# Substitutions in a Minibinder Against a MoaD/ThiS Family Protein

The target is a MoaD/ThiS family protein from Lutispora, and the binder is a 65-residue minibinder.

Target sequence: MVKVRFFGMIRMKIKESSLEIEADSVSELLKKLPMMFAEIAPADLKNCIIYVNGTDIVKLKLYGTALKEGDEVQVFSPVAGG

Starting binder sequence: SEEEEREEAFAVEFLAYLVLKEGMPVRTALSAWARRMLQQGVSPRRVRRAMRRIRRGLRRALAAQ

Structure prediction before any mutation:
Amino acid sequence: MVKVRFFGMIRMKIKESSLEIEADSVSELLKKLPMMFAEIAPADLKNCIIYVNGTDIVKLKLYGTALKEGDEVQVFSPVAGG
Amino acid sequence: SEEEEREEAFAVEFLAYLVLKEGMPVRTALSAWARRMLQQGVSPRRVRRAMRRIRRGLRRALAAQ
């Protein structure tokens, strides 16, 4: 299980601050969110900022970044919906 | 505007989490945020204004610990 924390507009749409989710990569995690929450479309995740254990995935392997049990992922959408 | 204020409050919350829980240096968090705004096409004037407010909010959030 990976602990996922939501910030910004994504948190407002999901209406939860965190969840535990099974995922082996950031890519898998992002594919599961629209399947778990009707309010989340894939386009909503396109420009999210994603950190794994405090490190931005641009410094890792981007969406291919591997996840393991106990990892913490932060998903933030800085864009206000309007 | 209310929308800008909401976005800035979201940014403060996220940056405070990175600083407090992940140990990111404050200057690193602020500089990364400003760079991301510029990369997304936000004008430099709007970035400077937003960052002034975000820095103030982050300082207040950290002082409340």

Structures and outcomes alike are computed: each verdict sums up how a structure prediction model sees the interface, and none is a laboratory result.

## Glu13→Asp

The first mutant carries Glu13→Asp, in helix 1 of the binder. The substitution is predicted to be harmless, with no clear gain or loss, and the starting design remains the incumbent. Glu13 lies against the target's Phe7 and forms a salt bridge with the target's Arg11. Asp13 keeps the salt bridge but loses the contact with Phe7. The likely reason for the small effect is that the negative charge facing Arg11 is preserved, while the shorter side chain gives up only a modest contact.

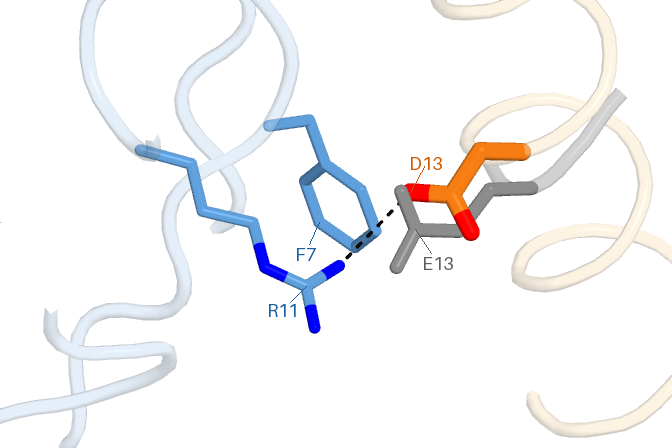
Close-up of Glu13→Asp, with the old side chain in gray, the new one in orange, and the target's Phe7 and Arg11 in blue. Dashes in these pictures mark polar contacts in a single prediction; the text counts only contacts that most of the models share.

## Glu22→Trp

This substitution falls near the end of helix 1. The mutant is predicted to bind far more tightly than the starting design and becomes the incumbent. Glu22 makes a hydrogen bond to the backbone of the target's Gly54, but it also sits close to the target's Glu72, which carries the same negative charge. Trp22 spreads over Asn53, Gly54 and Glu72 and hydrogen-bonds to Glu72. The gain probably comes from removing a repulsion between like charges and adding a broad contact surface. It outweighs the loss of some contacts made by the binder's Trp33.

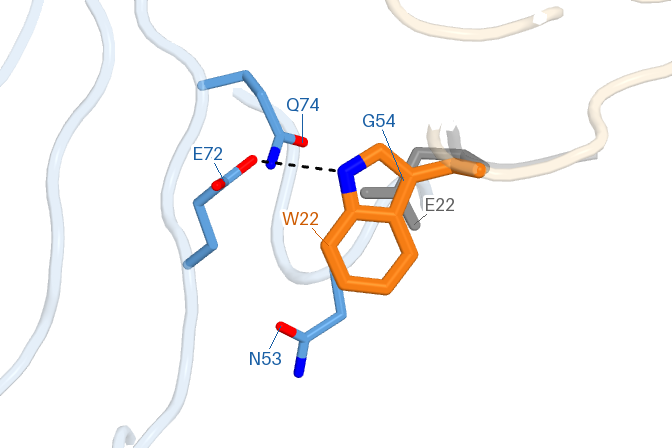
Close-up of Glu22→Trp beside the target's Asn53, Gly54, Glu72 and Gln74.

## Glu3→Asn and Leu18→Tyr

Two substitutions in helix 1 are made together. The double mutant ranks far worse, and the incumbent keeps Glu3 and Leu18. Before the change, Glu3 makes only marginal contact with the target's Ala80, whereas Leu18 rests against the target's Tyr51. Afterwards the model settles on no reliable placement for either new residue. Leu18 has more contact to lose, and a bulkier tyrosine may not fit there, but the pair is never separated, so the blame cannot be assigned.

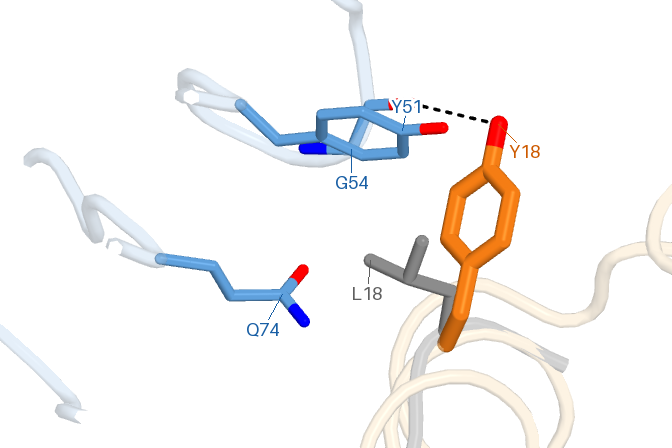
Close-up of Leu18→Tyr beside the target's Tyr51, Gly54 and Gln74.

## Phe10→Tyr

Position 10 is in the first half of helix 1. Here the substitution is expected neither to help nor to hurt, and the incumbent is unchanged. Phe10 touches the target's Gly8, Met9, Phe76 and Ala80, and Tyr10 touches the same four residues. The two side chains are both aromatic and differ by a single hydroxyl group, which would explain why the ranking hardly moves.

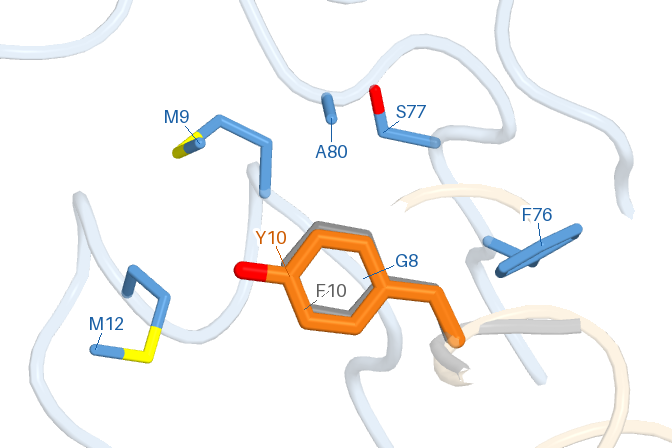
Close-up of Phe10→Tyr beside the target's Gly8, Met9, Met12, Phe76, Ser77 and Ala80.

## Phe14→Tyr and Met37→Tyr

This mutant combines a change in the middle of helix 1 with one in helix 2. It is predicted to bind far more weakly and is set aside. Phe14 contacts the target's Phe7, Ile49, Tyr51 and Phe76, and Tyr14 retains all four. Met37, by contrast, lies against the target's Pro78, and Tyr37 finds no stable partner. The binder's Glu7 also shifts its hydrogen bond from the backbone of Ala80 to that of Val79. A hydroxyl group placed among mostly nonpolar neighbors could be costly at position 14, but the lost Met37 contact is an equally open explanation.

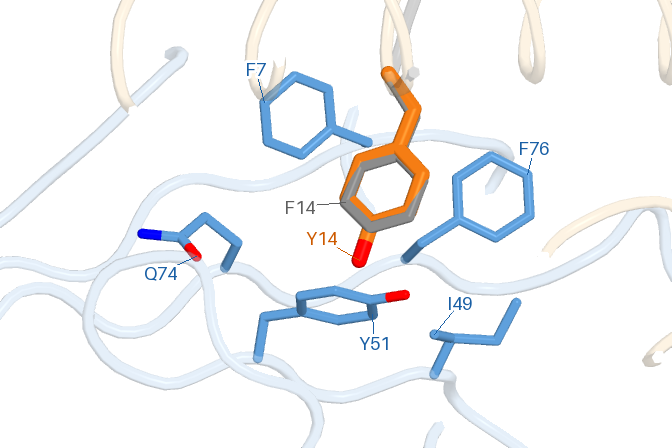
Close-up of Phe14→Tyr beside the target's Phe7, Ile49, Tyr51, Gln74 and Phe76.

## Phe10→Ser

Position 10 is changed again, this time to a small polar residue. The mutant ranks level with the incumbent, which stays in place. Ser10 keeps only the contact with the target's Phe76, giving up Gly8, Met9 and Ala80. Elsewhere, the binder's Trp33 gains contacts with the target's Ile49 and Phe76, while Met37 leaves Pro78. Since so much contact can vanish at little predicted cost, the bulk of Phe10 seems to contribute little.

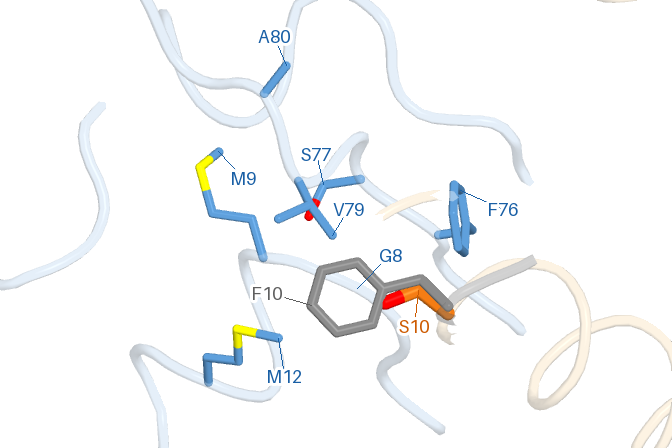
Close-up of Phe10→Ser beside the target's Gly8, Met9, Met12, Phe76, Ser77, Val79 and Ala80.

## Phe10→Asn

An amide side chain now takes the same place. This substitution, too, is predicted to be harmless, and Phe10 stays in the incumbent. Asn10 still touches the target's Gly8 and Phe76 but loses Met9 and Ala80, and the binder's Arg6 also lets go of Ala80. No hydrogen bond from Asn10 appears. The result again suggests a site that tolerates polarity without rewarding it in this case.

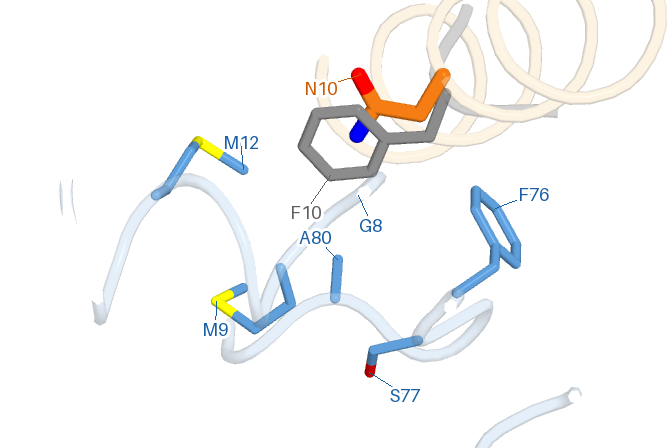
Close-up of Phe10→Asn beside the target's Gly8, Met9, Met12, Phe76, Ser77 and Ala80.

## Glu13→Gln

Here the charge at position 13 is removed while the side chain keeps its length. The mutant ranks about even with the incumbent, which is retained. Glu13 forms its salt bridge with the target's Arg11; Gln13 loses it and makes only a faint contact with Phe7. The salt bridge therefore appears to add little to the predicted binding, perhaps because the site is forgiving of polar side chains in general.

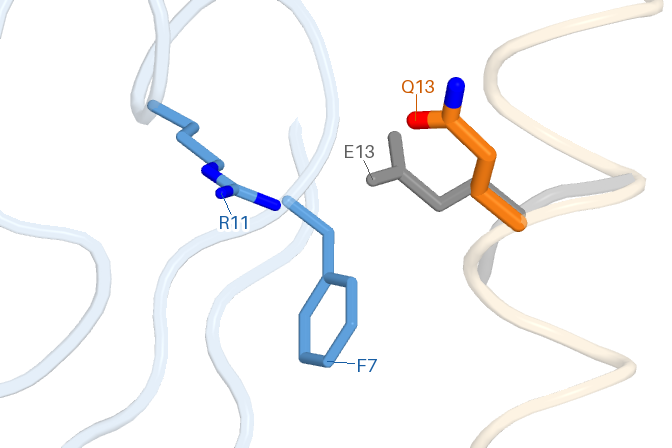
Close-up of Glu13→Gln beside the target's Phe7 and Arg11.

## Phe14→Leu and Arg36→Val

One substitution is in helix 1 and the other in helix 2. Together they are expected to hurt badly, and neither is carried forward. Leu14 keeps the target's Phe7 and Phe76 but loses Ile49 and Tyr51. Val36 still rests against Ile49, yet the salt bridge between Arg36 and the target's Asp56 is gone. Lost aromatic surface at one site and lost charge at the other are both plausible causes, and this mutant cannot tell them apart.

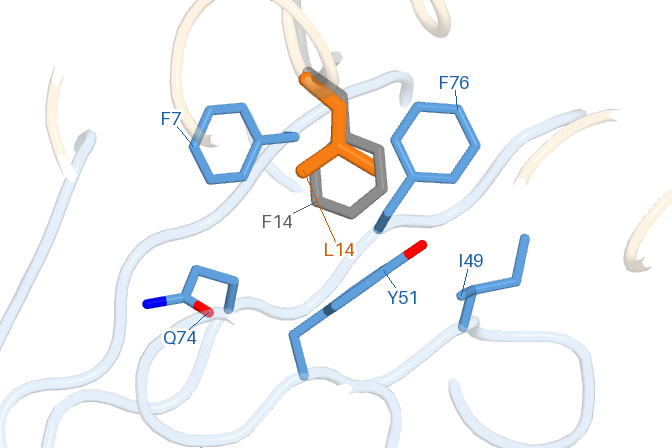
Close-up of Phe14→Leu beside the target's Phe7, Ile49, Tyr51, Gln74 and Phe76.

## Phe14→Ile

This mutant changes position 14 alone. It is predicted to bind far worse, so Phe14 stays in the incumbent. Phe14 reaches the target's Phe7, Ile49, Tyr51 and Phe76; for Ile14, the model gives no dependable placement at all. Being nonpolar is evidently not enough here. The flat, larger phenylalanine ring probably fills a space that isoleucine cannot.

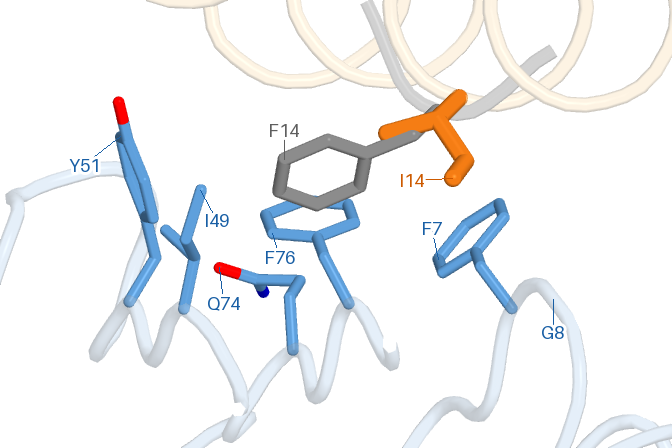
Close-up of Phe14→Ile beside the target's Phe7, Gly8, Ile49, Tyr51, Gln74 and Phe76.

## Trp22→Met

The tryptophan introduced earlier is replaced by a flexible, nonpolar side chain. The substitution makes no clear difference to the ranking, and the incumbent keeps Trp22. Met22 still covers the target's Asn53 and Gly54 and touches Gln74, but it loses both contact and hydrogen bond with Glu72. The binder's Glu7 loses its link to Ala80, while Trp33 gains Ile49 and Phe76. A sizeable, uncharged side chain may be what matters most at this position, more than the hydrogen bond.

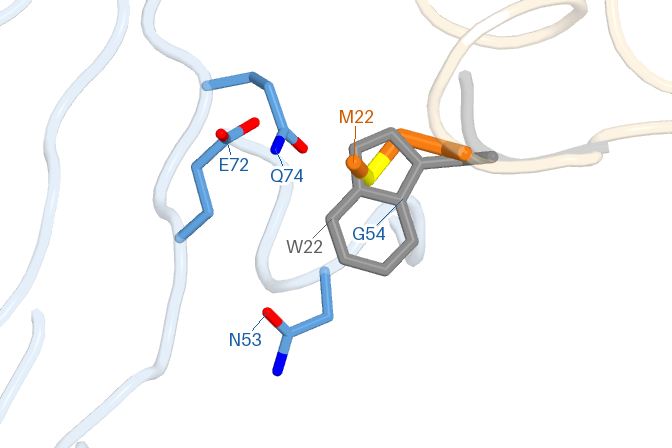
Close-up of Trp22→Met beside the target's Asn53, Gly54, Glu72 and Gln74.

## Tyr17→His and Arg36→His

Histidine enters both helices at once. The double mutant is predicted to bind better and becomes the incumbent. Tyr17 hydrogen-bonds to the target's Arg5 and Glu72; His17 keeps the bond to Glu72 and still lies against Arg5 and Phe7. Arg36 gives up its salt bridge with Asp56, and His36 hydrogen-bonds to the target's Tyr51 instead while staying against Ile49. The binder's Lys21 also gains a salt bridge with Glu72. The new polar contacts may account for the gain, but the share due to each histidine is unknown.

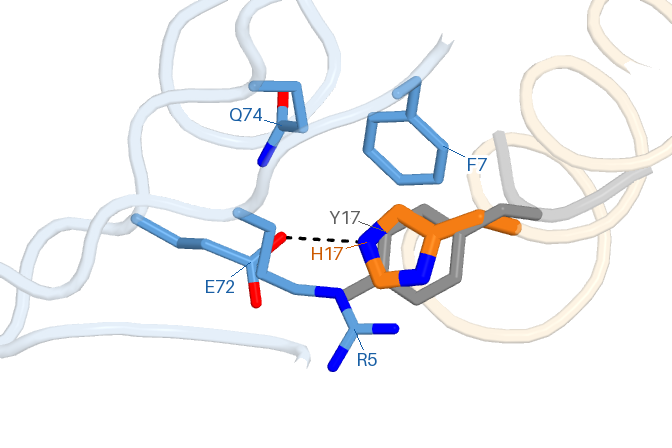
Close-up of Tyr17→His beside the target's Arg5, Phe7, Glu72 and Gln74.

## Phe10→Gln

Position 10 now receives a longer amide side chain. This mutant ranks better and replaces the incumbent. Phe10 rests against the target's Gly8, Met9, Met12 and Phe76. Gln10 trades these for a hydrogen bond to the backbone of Gly8 and a contact with Arg11. Nearby, the binder's Arg6 reaches Met12, Ala11 reaches Phe76, and the backbone of Phe14 hydrogen-bonds to Gln74. The extra length of glutamine over asparagine may allow the new hydrogen bond, although Asn10 was judged in an earlier incumbent.

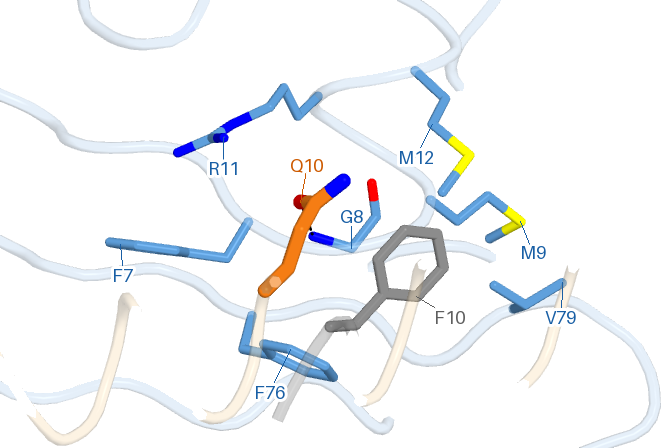
Close-up of Phe10→Gln beside the target's Phe7, Gly8, Met9, Arg11, Met12, Phe76 and Val79.

## Trp22→Tyr

Another aromatic residue is placed at position 22. The mutant is predicted to bind more weakly, and Trp22 remains. Tyr22 looks well connected: it still touches the target's Asn53 and Gly54 and hydrogen-bonds to both Glu72 and Gln74. Farther away, however, the binder's Glu7 loses its contacts with Phe76 and Val79. The contacts at position 22 do not explain the drop.

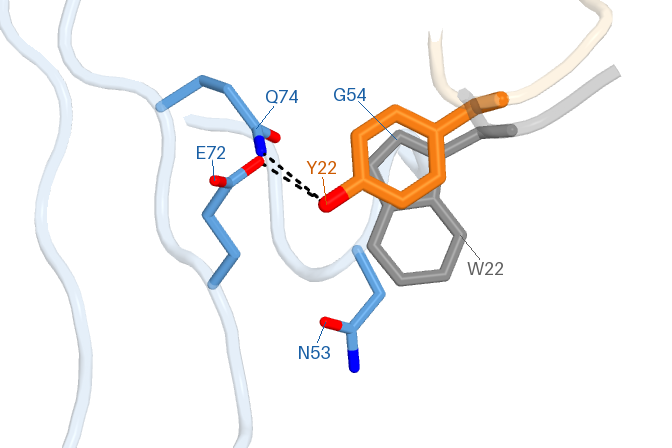
Close-up of Trp22→Tyr beside the target's Asn53, Gly54, Glu72 and Gln74.

## His36→Tyr

This substitution tests one of the two histidines by itself. It is expected to hurt a great deal, and the incumbent keeps His36. Tyr36 still rests against the target's Ile49 but loses the hydrogen bond to Tyr51. The backbone hydrogen bond from Phe14 to Gln74 disappears as well. Losing the polar link to Tyr51 is the most direct explanation at this site.

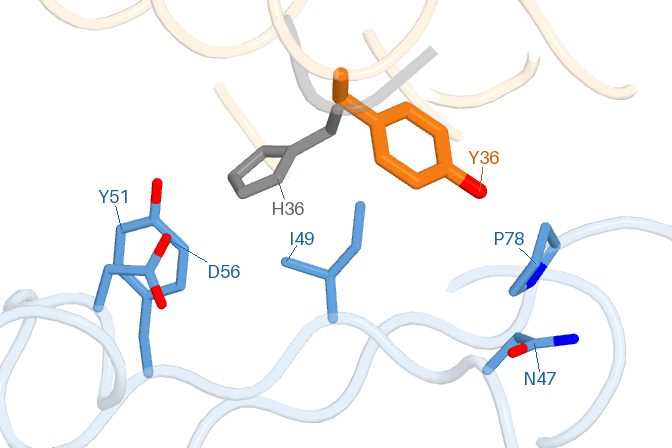
Close-up of His36→Tyr beside the target's Asn47, Ile49, Tyr51, Asp56 and Pro78.

## Glu13→Gln and Trp33→Leu

The familiar change at position 13 is paired with one in helix 2. The pair ranks far worse and is dropped. Gln13 keeps the target's Phe7 but not the salt bridge with Arg11. Leu33 retains only weak contact with Ile49 and Phe76, both of which Trp33 covers. Because Glu13→Gln alone is harmless in an earlier incumbent, suspicion falls on the smaller side chain at position 33, though that change is not tested alone.

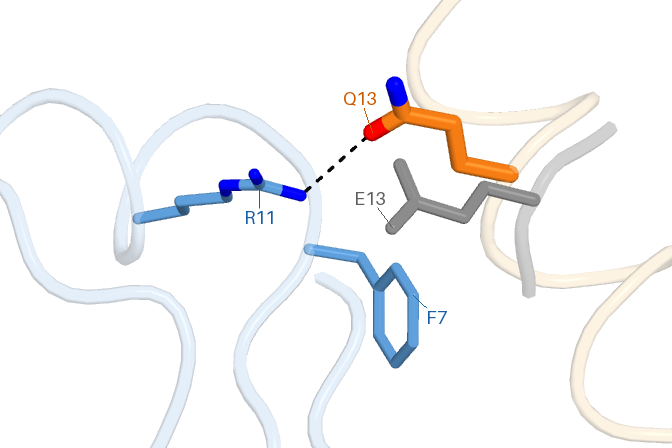
Close-up of Glu13→Gln, from the mutant that also carries Trp33→Leu, beside the target's Phe7 and Arg11.

## His36→Val

Position 36 now takes a small nonpolar side chain. The mutant is predicted to bind much more weakly, leaving the incumbent as it was. Val36, like Tyr36, holds on to the target's Ile49 and loses the hydrogen bond to Tyr51. Gln10 also loses its hydrogen bond to the backbone of Gly8. The shared loss in the two mutants supports the idea that this position needs a polar partner for the target.

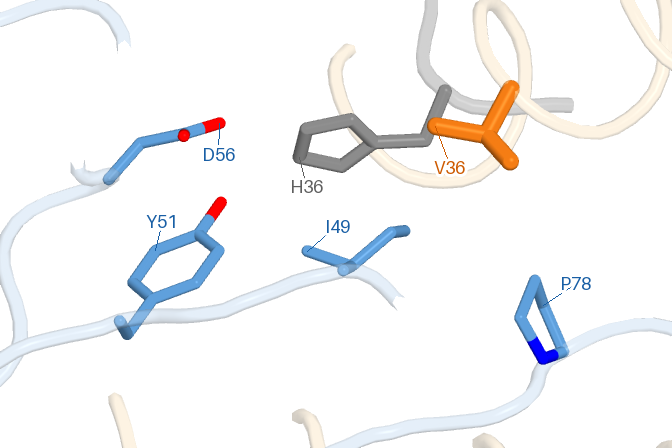
Close-up of His36→Val beside the target's Ile49, Tyr51, Asp56 and Pro78.

## Leu18→Asn

A polar residue replaces leucine late in helix 1. The substitution is predicted to be harmless, and Leu18 stays. Leu18 touches the target's Tyr51, Gly54 and Gln74; Asn18 keeps Tyr51 and hydrogen-bonds to Gln74. That new bond may compensate for the lost nonpolar contact. The Phe14 backbone hydrogen bond to Gln74 is also lost here, so its absence alone need not be damaging.

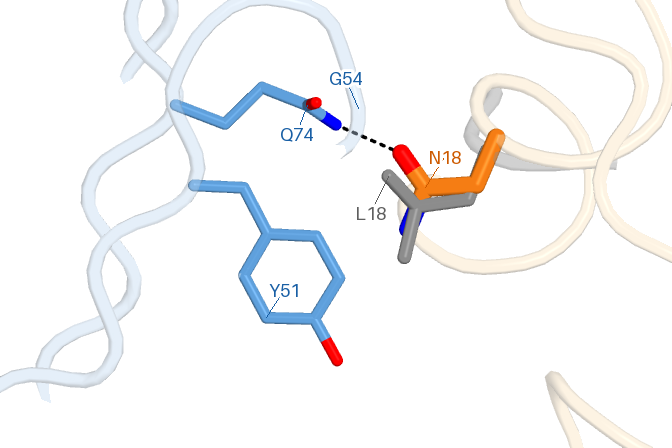
Close-up of Leu18→Asn beside the target's Tyr51, Gly54 and Gln74.

## The Overall Best Design

The best design is the incumbent that carries Phe10→Gln, Tyr17→His, Glu22→Trp and Arg36→His. It ranks far better than the starting design, and its modelled interface is confident.

Final binder sequence: SEEEEREEAQAVEFLAHLVLKWGMPVRTALSAWARHMLQQGVSPRRVRRAMRRIRRGLRRALAAQ

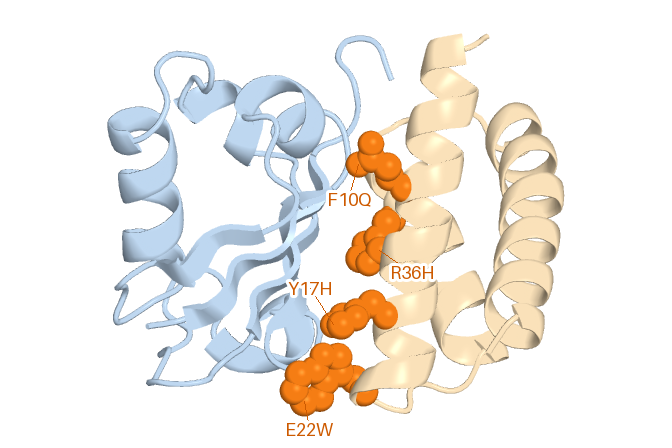
The whole final complex, with the target in pale blue, the binder in pale orange, and the side chains that differ from the start as orange spheres.

## What This Target Wants From a Binder

The predictions favor an aromatic anchor at binder position 14, set against the target's Phe7, Tyr51 and Phe76. Phenylalanine is the best residue tried: isoleucine alone is strongly unfavorable, and tyrosine and leucine appear only in poor double mutants. Trp33, against Ile49 and Phe76, looks like a second anchor, with the reservation that its replacement by leucine is tested only alongside another change.

At position 22, near Asn53, Gly54 and Glu72, the predictions favor a large, uncharged side chain. Tryptophan and methionine rank alike, tyrosine falls behind tryptophan for unclear reasons, and glutamate is best avoided beside the target's Glu72. At position 36, they favor a side chain that touches Ile49 and also offers a polar interaction. Histidine does both, while tyrosine and valine keep only the first.

Position 10 is permissive, with glutamine preferred when it can hydrogen-bond to the backbone of Gly8. Position 13 tolerates loss of its charge, and position 18 accepts leucine or asparagine, while tyrosine there remains doubtful. Histidine at position 17 belongs to a favorable pair, but its own contribution is unresolved.